# Editing an antibody Fv against YabA

The starting design was an antibody Fv with no reliably predicted position on its target, the replication initiation control protein YabA from Streptococcus mutans serotype c. Every structure and every effect on binding came from a structure prediction model and its assessment of the interface, not from measurement.

Target sequence: MDKKDLFDVFDGFSQNLMETLAEAEALKKQVQDLVEQNASLRLENDKLRDRLSHFSQMEESDPSSKAISSRKENLENIYEDGFHICTFFYGQRRENNEDCAFCMELLYRE

Starting design: VH: QVQLVQSGAEVKKPGASVKVSCKGSGYTIKYTFLHWVRQAPGQRLEWIGEIAFKGDIIRYNQKFKGRVTLTVDISASTAYMELSSLRSEDTAVYYCARLYTGDLEFDIWGQGTLVTVSS VL: DVVMTQSPLSLPVTPGEPASISCRSSQSLVHKKRGNLLNWYLQKPGQSPQLLIYGASNRASGVPDRFSGSGSGTDFTLKISRVEAEDVGVYYCMQSYRLPYTFGQGTKVEIK

Modelled complex:
Amino acid sequence: MDKKDLFDVFDGFSQNLMETLAEAEALKKQVQDLVEQNASLRLENDKLRDRLSHFSQMEESDPSSKAISSRKENLENIYEDGFHICTFFYGQRRENNEDCAFCMELLYRE
Amino acid sequence: QVQLVQSGAEVKKPGASVKVSCKGSGYTIKYTFLHWVRQAPGQRLEWIGEIAFKGDIIRYNQKFKGRVTLTVDISASTAYMELSSLRSEDTAVYYCARLYTGDLEFDIWGQGTLVTVSS
Amino acid sequence: DVVMTQSPLSLPVTPGEPASISCRSSQSLVHKKRGNLLNWYLQKPGQSPQLLIYGASNRASGVPDRFSGSGSGTDFTLKISRVEAEDVGVYYCMQSYRLPYTFGQGTKVEIK
Repeated sequence: MDKKDLFDVFDGFSQNLMETLAEAEALKKQVQDLVEQNASLRLENDKLRDRLSHFSQMEESDPSSKAISSRKENLENIYEDGFHICTFFYGQRRENNEDCAFCMELLYRE
Repeated sequence: QVQLVQSGAEVKKPGASVKVSCKGSGYTIKYTFLHWVRQAPGQRLEWIGEIAFKGDIIRYNQKFKGRVTLTVDISASTAYMELSSLRSEDTAVYYCARLYTGDLEFDIWGQGTLVTVSS
Repeated sequence: DVVMTQSPLSLPVTPGEPASISCRSSQSLVHKKRGNLLNWYLQKPGQSPQLLIYGASNRASGVPDRFSGSGSGTDFTLKISRVEAEDVGVYYCMQSYRLPYTFGQGTKVEIK
């Protein structure tokens, strides 16, 4: 083992430090994404509460076939806004905007 | 990366039971149903049943009535299929698959688990 | 149960030539909101099935455009415009209109 082998060890350390830095930067981006998701969730929660208050006011009138169609269109809008409409997760934001099988069953109900 | 990873191959005697696991990763498991499908040698694919990761929603193919039990462990992101009273006809590759609820297609499949029932 | 019938069951093909596979169901697969609930899968030798076509005519992500699906109601067709060596395997149609979900017998495509 000579000085060349020692420099090879330093090159290995240098590579490890670069990899660790890249991992730290990836984690920082994940934290930034989570902060943005949290802020977006708060805004969407407020929007959902406003829509629910609107539905309560509409339901004080007698329902009709037009009222039934309007409620279905509102559920589709809520889902497209990124929220669950199913009984399991109602009112929660859909994680990563992924589709929910239970919501989709309701949307495709005839 | 979205994946379904199944437990390894099994060799069983007639009359025994087998339990195959299927672990999902890379997507939100609790929003989904997991399905089980098998393929005996030289035969067509055969749907076994489905289970939701949330709630008590389980549906079985009546062909397997009373012999199949589907369960989930949400915290482990894992589904299980248990087949009891094994017969030589149950020798097959068993797959788990994710159903996408838009057009009801199996978009992600596990690698398969060979179950051999020795006579 | 919905019966799915494929033809042919064996399809030897010269590389570069087209191939066509028929699938028929015992009842209509048309859903009012989803359309035709007919899917096509390819199972290459030693592999799990993989999705090719969903909703009768939509290619899954990463599927080459030489694959196309057509048909409606009870009669469906999968076409491969130019068969390549990597396309060998067994092709299955599946209906997802009613439980239990059911598959065709499979069509074995091989190079002759």

Binder residues are marked VH or VL and numbered sequentially along each chain, not by an antibody scheme. Each candidate was made from the best design so far, called the parent sequence, and compared with it.

## The CDR-H1 loop and its neighbors

The first candidate changed VH lysine 30 to tyrosine and VH tyrosine 31 to tryptophan, and it ranked worse. Neither it nor the parent sequence could be placed with confidence, so no contact explained the drop.

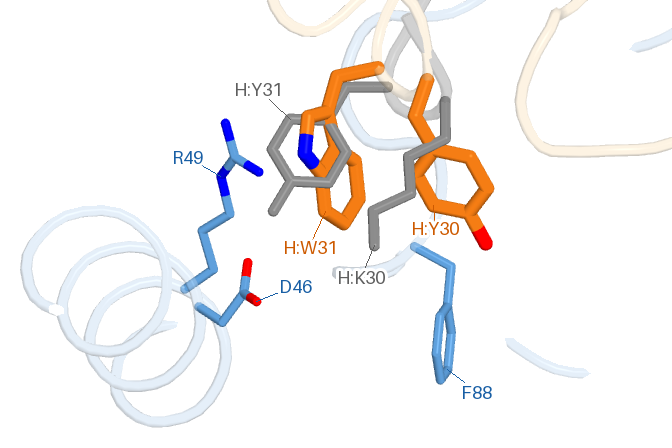
VH lysine 30 to tyrosine and tyrosine 31 to tryptophan, with the old binder overlaid on the new pose, old side chains gray, new ones orange, and target Asp46, Arg49 and Phe88 blue. Each close-up shows one of several predicted models, with close polar atoms joined by dashes; some don't hold up in repeat predictions, and the text doesn't count them.

Next came VH threonine 32 to tyrosine, phenylalanine 33 to tyrosine and aspartate 56 to asparagine. Computed binding stayed about level, and the edits were not kept. A defined pose did appear: VH Tyr32 hydrogen-bonded to target Glu98 and the Asp99 backbone, while VH Tyr33 lay against target Ala101 and Phe102 and bonded to Glu105. VH Asn56 had no consistent partner.

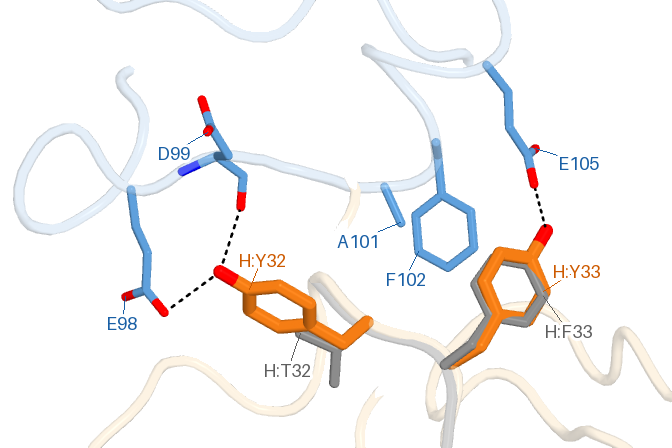
VH threonine 32 and phenylalanine 33, each changed to tyrosine, beside target Glu98, Asp99, Ala101, Phe102 and Glu105.

Changing VH threonine 28 to aspartate decreased predicted affinity. The pose remained uncertain, leaving no structural explanation.

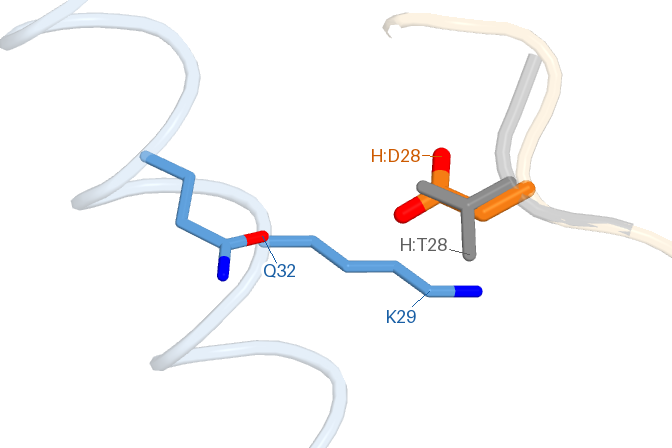
VH threonine 28 to aspartate, overlaid on the new pose near target Lys29 and Gln32.

The predicted effect of VH threonine 28 to asparagine was also negative, again without a dependable pose. The starting design remained the parent sequence.

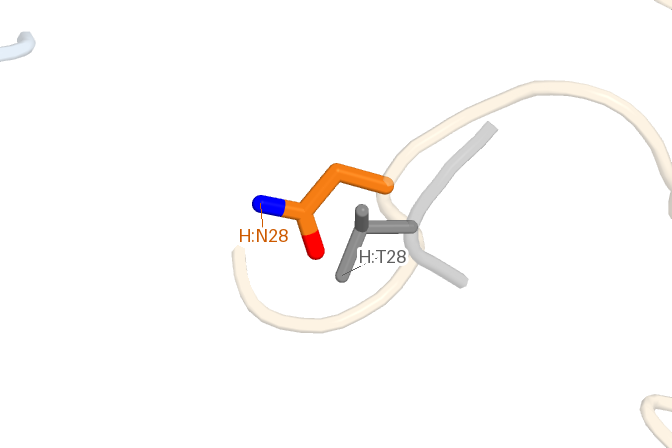
VH threonine 28 to asparagine in overlay, with no target residue near enough to draw.

## CDR-H3 and the surrounding loops

With VH glycine 102 to lysine, computed binding went up, and this candidate became the parent sequence. The Fv now had a defined position, with the lysine grazing target Asp99, Met104 and Tyr108. Such light contact explained little, though replacing a flexible glycine may also have steadied the loop.

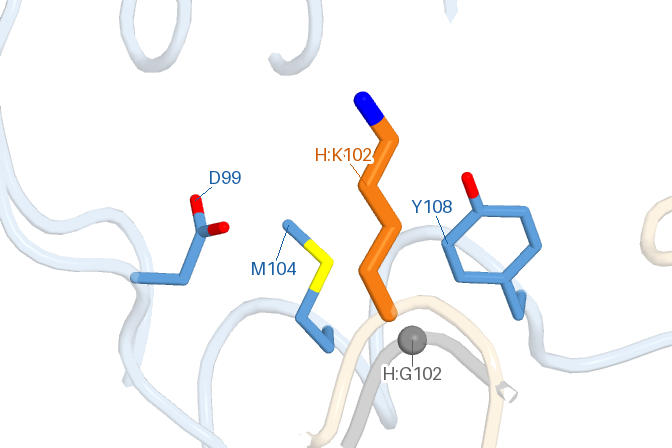
VH glycine 102 to lysine beside target Asp99, Met104 and Tyr108.

The following candidate combined VH phenylalanine 33 to tyrosine, VH lysine 54 to valine and VL tyrosine 97 to arginine. It ranked far better, and all three edits were carried forward.

VH Tyr33 kept the ring's packing against target Ala101, Phe102 and Glu105, and its hydroxyl added a hydrogen bond to that glutamate. VH Val54 met target Phe88, Phe89 and Phe102 as the lysine had, but without bringing a charge to this oily patch. VL Arg97 formed a salt bridge with target Glu110, where the tyrosine had made no lasting contact. Meanwhile, VH Arg59 lost its salt bridge to target Glu105. Each edit made chemical sense, but their contributions could not be separated.

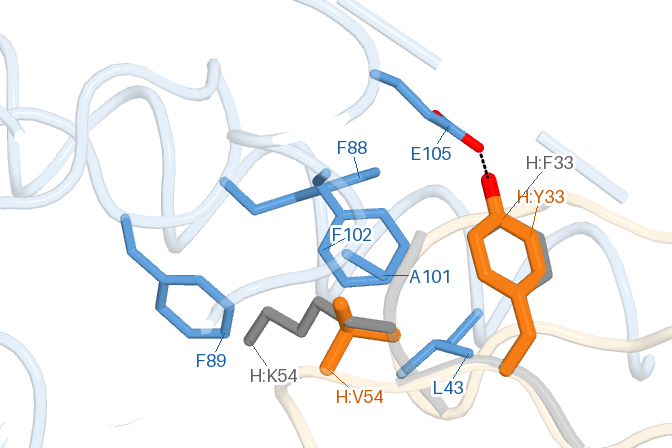
VH lysine 54 to valine and phenylalanine 33 to tyrosine in overlay, with target Phe88, Phe89, Phe102 and Glu105.

VH threonine 32 to tyrosine together with VH threonine 101 to serine left predicted affinity essentially unchanged and was not retained. The tyrosine hydrogen-bonded to target Glu98, and the serine to the target's Ala101 backbone. Losses elsewhere, including the salt bridge from VH Lys30 to target Glu95, may have offset these gains.

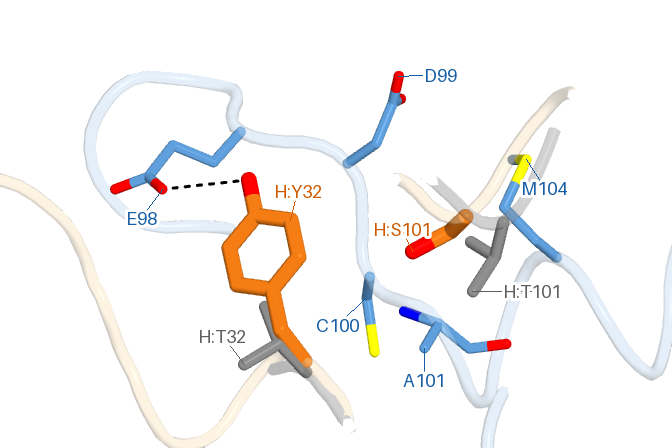
VH threonine 101 to serine and threonine 32 to tyrosine near target Glu98, Ala101 and Met104.

Another candidate changed VH tyrosine 31 to glutamate, glycine 55 to valine and threonine 101 to tyrosine. Computed binding went down sharply. VH Tyr31 had nestled among target His84, Phe89, Glu95, Glu98 and Cys100. Glutamate kept the hydrogen bond to target His84 but gave up much of that packing and put a negative charge beside Glu98. VH Val55 reached target Phe88 and Phe102 while VH Val54 lost them, and VH Tyr101 extended to target Glu105. Losing the ring at VH 31 was a plausible cause, though it was not isolated.

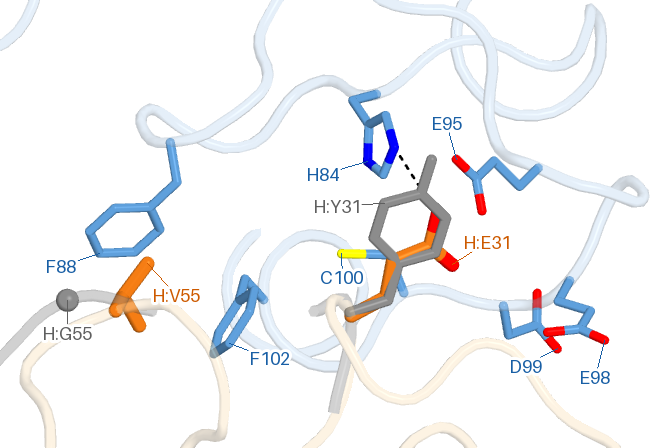
VH tyrosine 31 to glutamate and glycine 55 to valine, with target His84, Phe88, Glu98 and Phe102.

On its own, VH threonine 32 to tyrosine ranked about even with the parent sequence, which stayed in place. The threonine had only brushed target Ala101 and Phe102, whereas the tyrosine bonded to the Asp99 backbone. Target Glu95 exchanged its salt bridge with VH Lys30 for a hydrogen bond with VH Thr28, so the changes may have roughly cancelled.

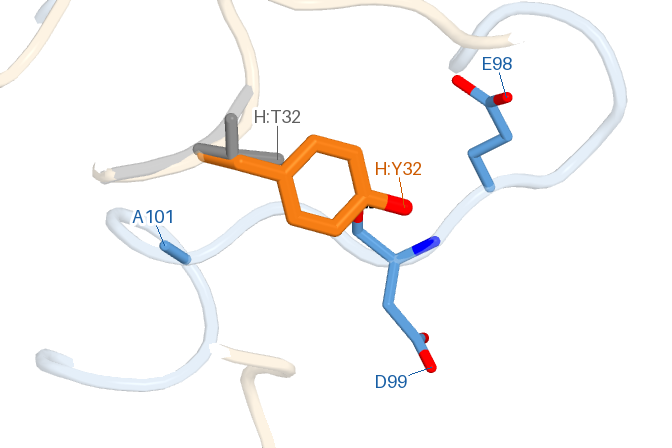
VH threonine 32 to tyrosine beside target Glu98, Asp99 and Ala101.

## Across the VH and VL loops

A candidate with VH valine 54 to tyrosine, VH lysine 102 to glycine and VL asparagine 36 to serine was inferior by the score. The tyrosine touched the same target phenylalanines as the valine, and VL 36 had no regular contact either way. VH Lys102, however, had been resting on target Met104 and Tyr108, and glycine scarcely reached the methionine. That loss probably contributed, given the earlier benefit of the opposite edit.

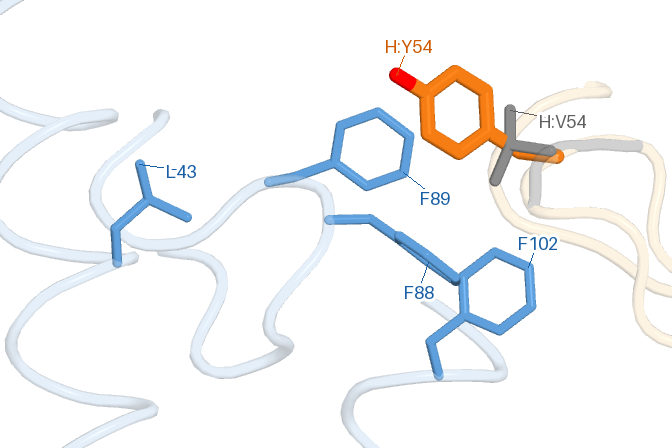
VH valine 54 to tyrosine among target Leu43, Phe88, Phe89 and Phe102.

Changing VH tyrosine 100 to lysine, VH threonine 101 to phenylalanine and VL histidine 31 to lysine decreased predicted affinity. VH 100 let go of target Asp99, while VH Phe101 found no partners beyond the threonine's. VL Lys31 only skimmed target Glu110, against which the histidine had packed, and that glutamate also lost its bonds to VL Arg97 and the VL Lys32 backbone. A loosened VL contact was therefore one likely explanation.

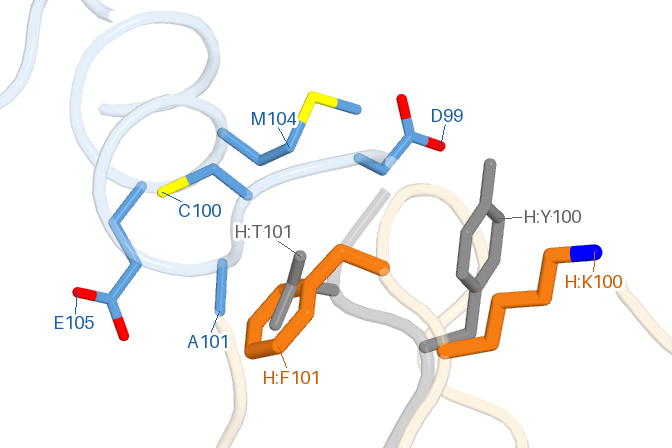
VH threonine 101 to phenylalanine and tyrosine 100 to lysine near target Asp99, Ala101 and Met104.

For VH tyrosine 33 to tryptophan, VH isoleucine 57 to tyrosine and VL lysine 33 to aspartate, the predicted effect was strongly negative. The Fv could no longer be placed reliably. In the parent sequence, both VH residues had leaned on target Phe102, and VL Lys33 had engaged target Tyr108 and the Leu107 backbone, despite sitting near the similarly charged target Lys72. Larger rings may have crowded the interface, or aspartate may have been too short, but the cause stayed unresolved.

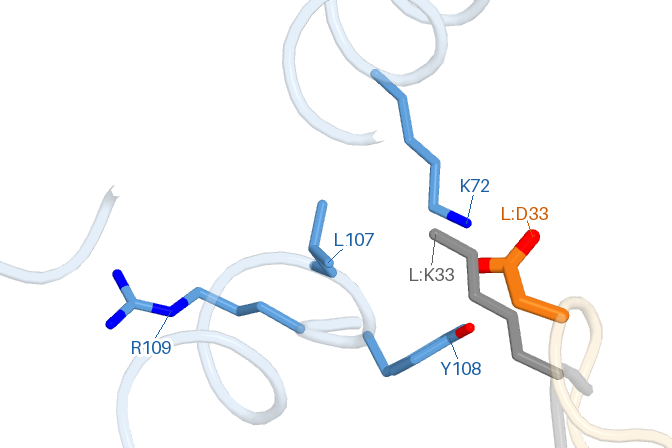
VL lysine 33 to aspartate with target Lys72, Leu107, Tyr108 and Arg109.

Pairing VH tyrosine 100 to lysine with VH threonine 101 to serine gave a candidate that ranked slightly better and became the parent sequence. The lysine gave up the tyrosine's hydrogen bond and packing with target Asp99, and the serine sat on target Ala101 and Met104 much as threonine had. These contacts did not account for the small gain.

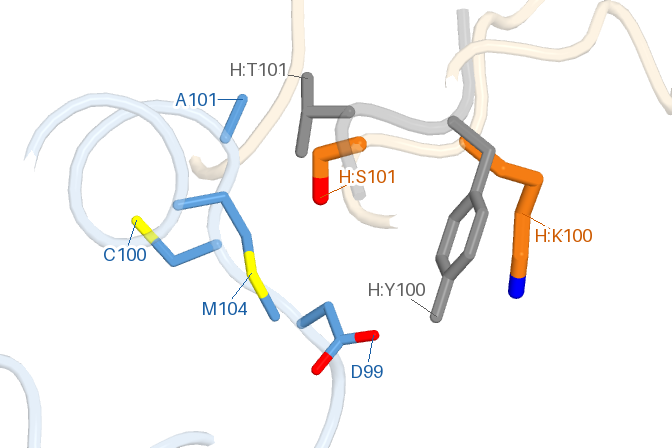
VH threonine 101 to serine and tyrosine 100 to lysine beside target Asp99, Cys100, Ala101 and Met104.

## The target's acidic loop and aromatic patch

VH threonine 28 to asparagine, tried in this background, made no appreciable difference to computed binding and was dropped. Both residues hydrogen-bonded to target Glu98. Asparagine also reached the target's Glu95 backbone, but VH Tyr31 lost packing against target Arg94 and Glu95.

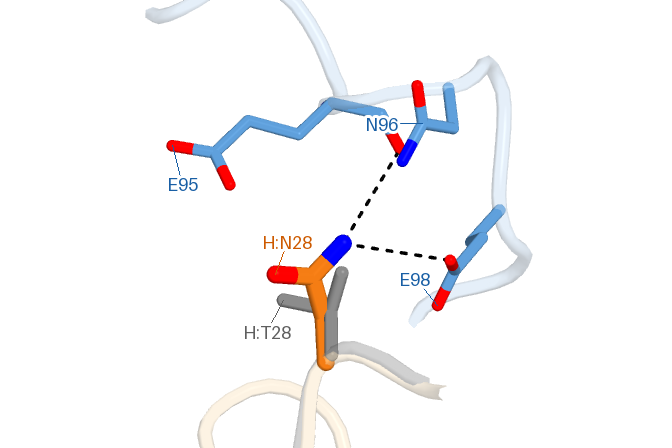
VH threonine 28 to asparagine beside target Glu95, Asn96 and Glu98.

With VH threonine 28 to aspartate and VH serine 101 to threonine, predicted affinity decreased steeply. Aspartate lost the side-chain hydrogen bond to target Glu98 and brought a like charge near Glu95. Nearby, VH Lys30 lost its salt bridge and VH Tyr31 its bond to target His84. Since VH Thr101 kept the serine's packing and had served in earlier parent sequences, repulsion at VH 28 seemed the likelier cause.

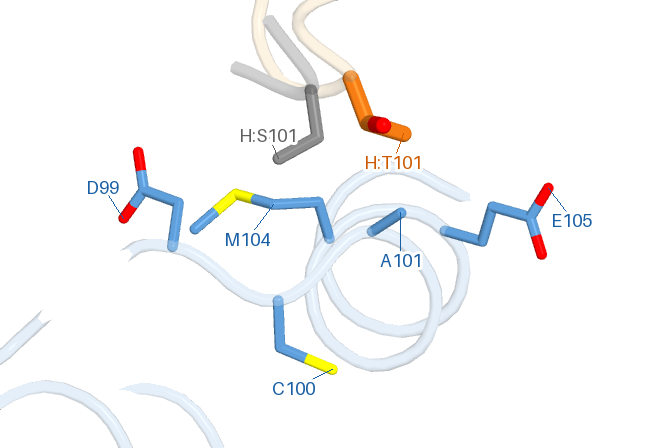
VH serine 101 to threonine near target Asp99, Ala101, Met104 and Glu105.

Combining VH threonine 28 to asparagine with VH leucine 104 to arginine was roughly equivalent by the score, so neither edit was kept. The asparagine preserved the bonding to target Glu98, and neither side chain at VH 104 had a steady partner on the target.

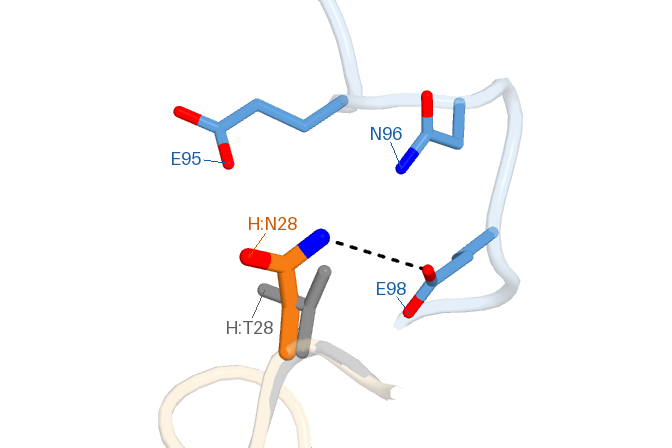
VH threonine 28 to asparagine with target Glu95, Asn96 and Glu98.

The single edit VH valine 54 to threonine ranked worse. Threonine has nearly the same shape and still touched target Phe88, Phe89 and Phe102, but it replaced a methyl with a hydroxyl, which probably suited those nonpolar rings less well. Neighboring VH Ile57 also slipped off target Phe102.

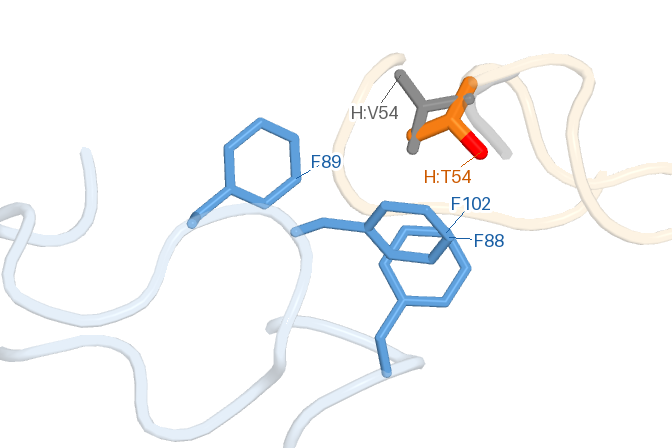
VH valine 54 to threonine against target Phe88, Phe89 and Phe102.

After VH threonine 32 to histidine and VH lysine 102 to leucine, computed binding held about steady, and the parent sequence stood. The histidine made only glancing contacts. Leucine lay on target Met104 and Tyr108 just as lysine had, suggesting that the hydrocarbon part mattered more than the charge there.

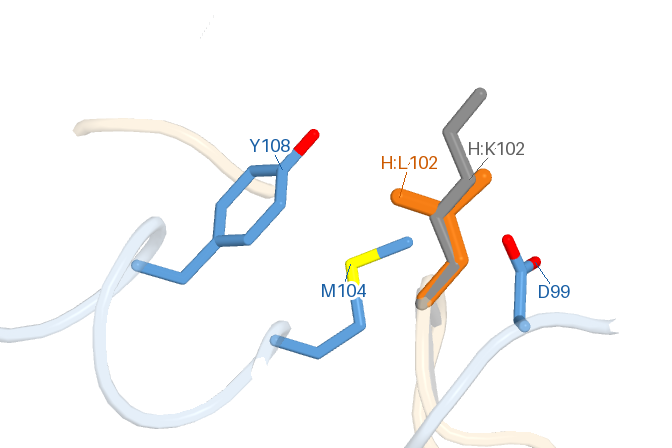
VH lysine 102 to leucine in overlay, with target Asp99, Met104 and Tyr108.

VH threonine 32 to tyrosine was then tried alone on this parent sequence. It was slightly superior by the score and was kept. A hydrogen bond to target Glu98 replaced the threonine's faint contacts, and VH Thr28 gained one to target Glu95. Similar bonds had appeared earlier without a net gain, so the benefit looked marginal and possibly dependent on the surrounding sequence.

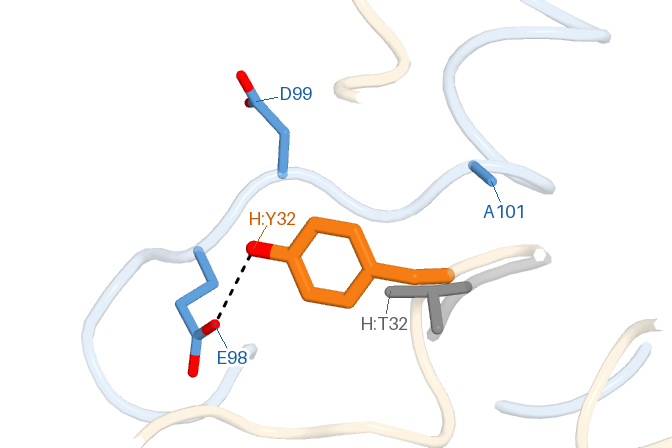
VH threonine 32 to tyrosine near target Glu98, Asp99 and Ala101.

## The whole interface

That candidate was the best overall, ranking far better than the start and having a confidently predicted interface. It carried VH Tyr32, Tyr33, Val54, Lys100, Ser101 and Lys102, plus VL Arg97.

Final design: VH: QVQLVQSGAEVKKPGASVKVSCKGSGYTIKYYYLHWVRQAPGQRLEWIGEIAFVGDIIRYNQKFKGRVTLTVDISASTAYMELSSLRSEDTAVYYCARLKSKDLEFDIWGQGTLVTVSS VL: DVVMTQSPLSLPVTPGEPASISCRSSQSLVHKKRGNLLNWYLQKPGQSPQLLIYGASNRASGVPDRFSGSGSGTDFTLKISRVEAEDVGVYYCMQSRRLPYTFGQGTKVEIK

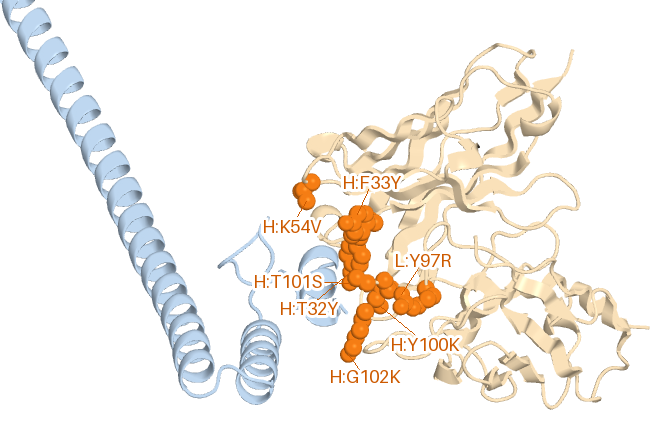
The final complex, with the target pale blue, the binder pale orange and side chains that differ from the start as orange spheres.

The predictions favored a binder centered on CDR-H1, with tyrosines that could both pack and hydrogen-bond: VH Tyr31 between target His84 and the acidic loop, and VH Tyr33 on the target helix at Glu105. Facing target Glu95 and Glu98, they favored a neutral hydrogen-bonding residue at VH 28, threonine or, once the pose was established, asparagine. Tyrosine at VH 32 added a little at most.

The target's Phe88, Phe89 and Phe102 were best matched by nonpolar VH Val54 and Ile57. Along the target's Ala101 to Tyr108 stretch, the better designs had a small residue at VH 101 and enough hydrocarbon at VH 102 to reach the helix. At the target's C-terminus, they used VL His31 and Lys33 against target Tyr108 and a positive VL Arg97 opposite target Glu110.

The predictions argued against acidic residues facing the acidic loop, a polar side chain at VH 54 and glycine at VH 102. Bulkier rings at VH 33, 54, 57 and 101 also deserved caution, although they fared poorly only in combination with other edits.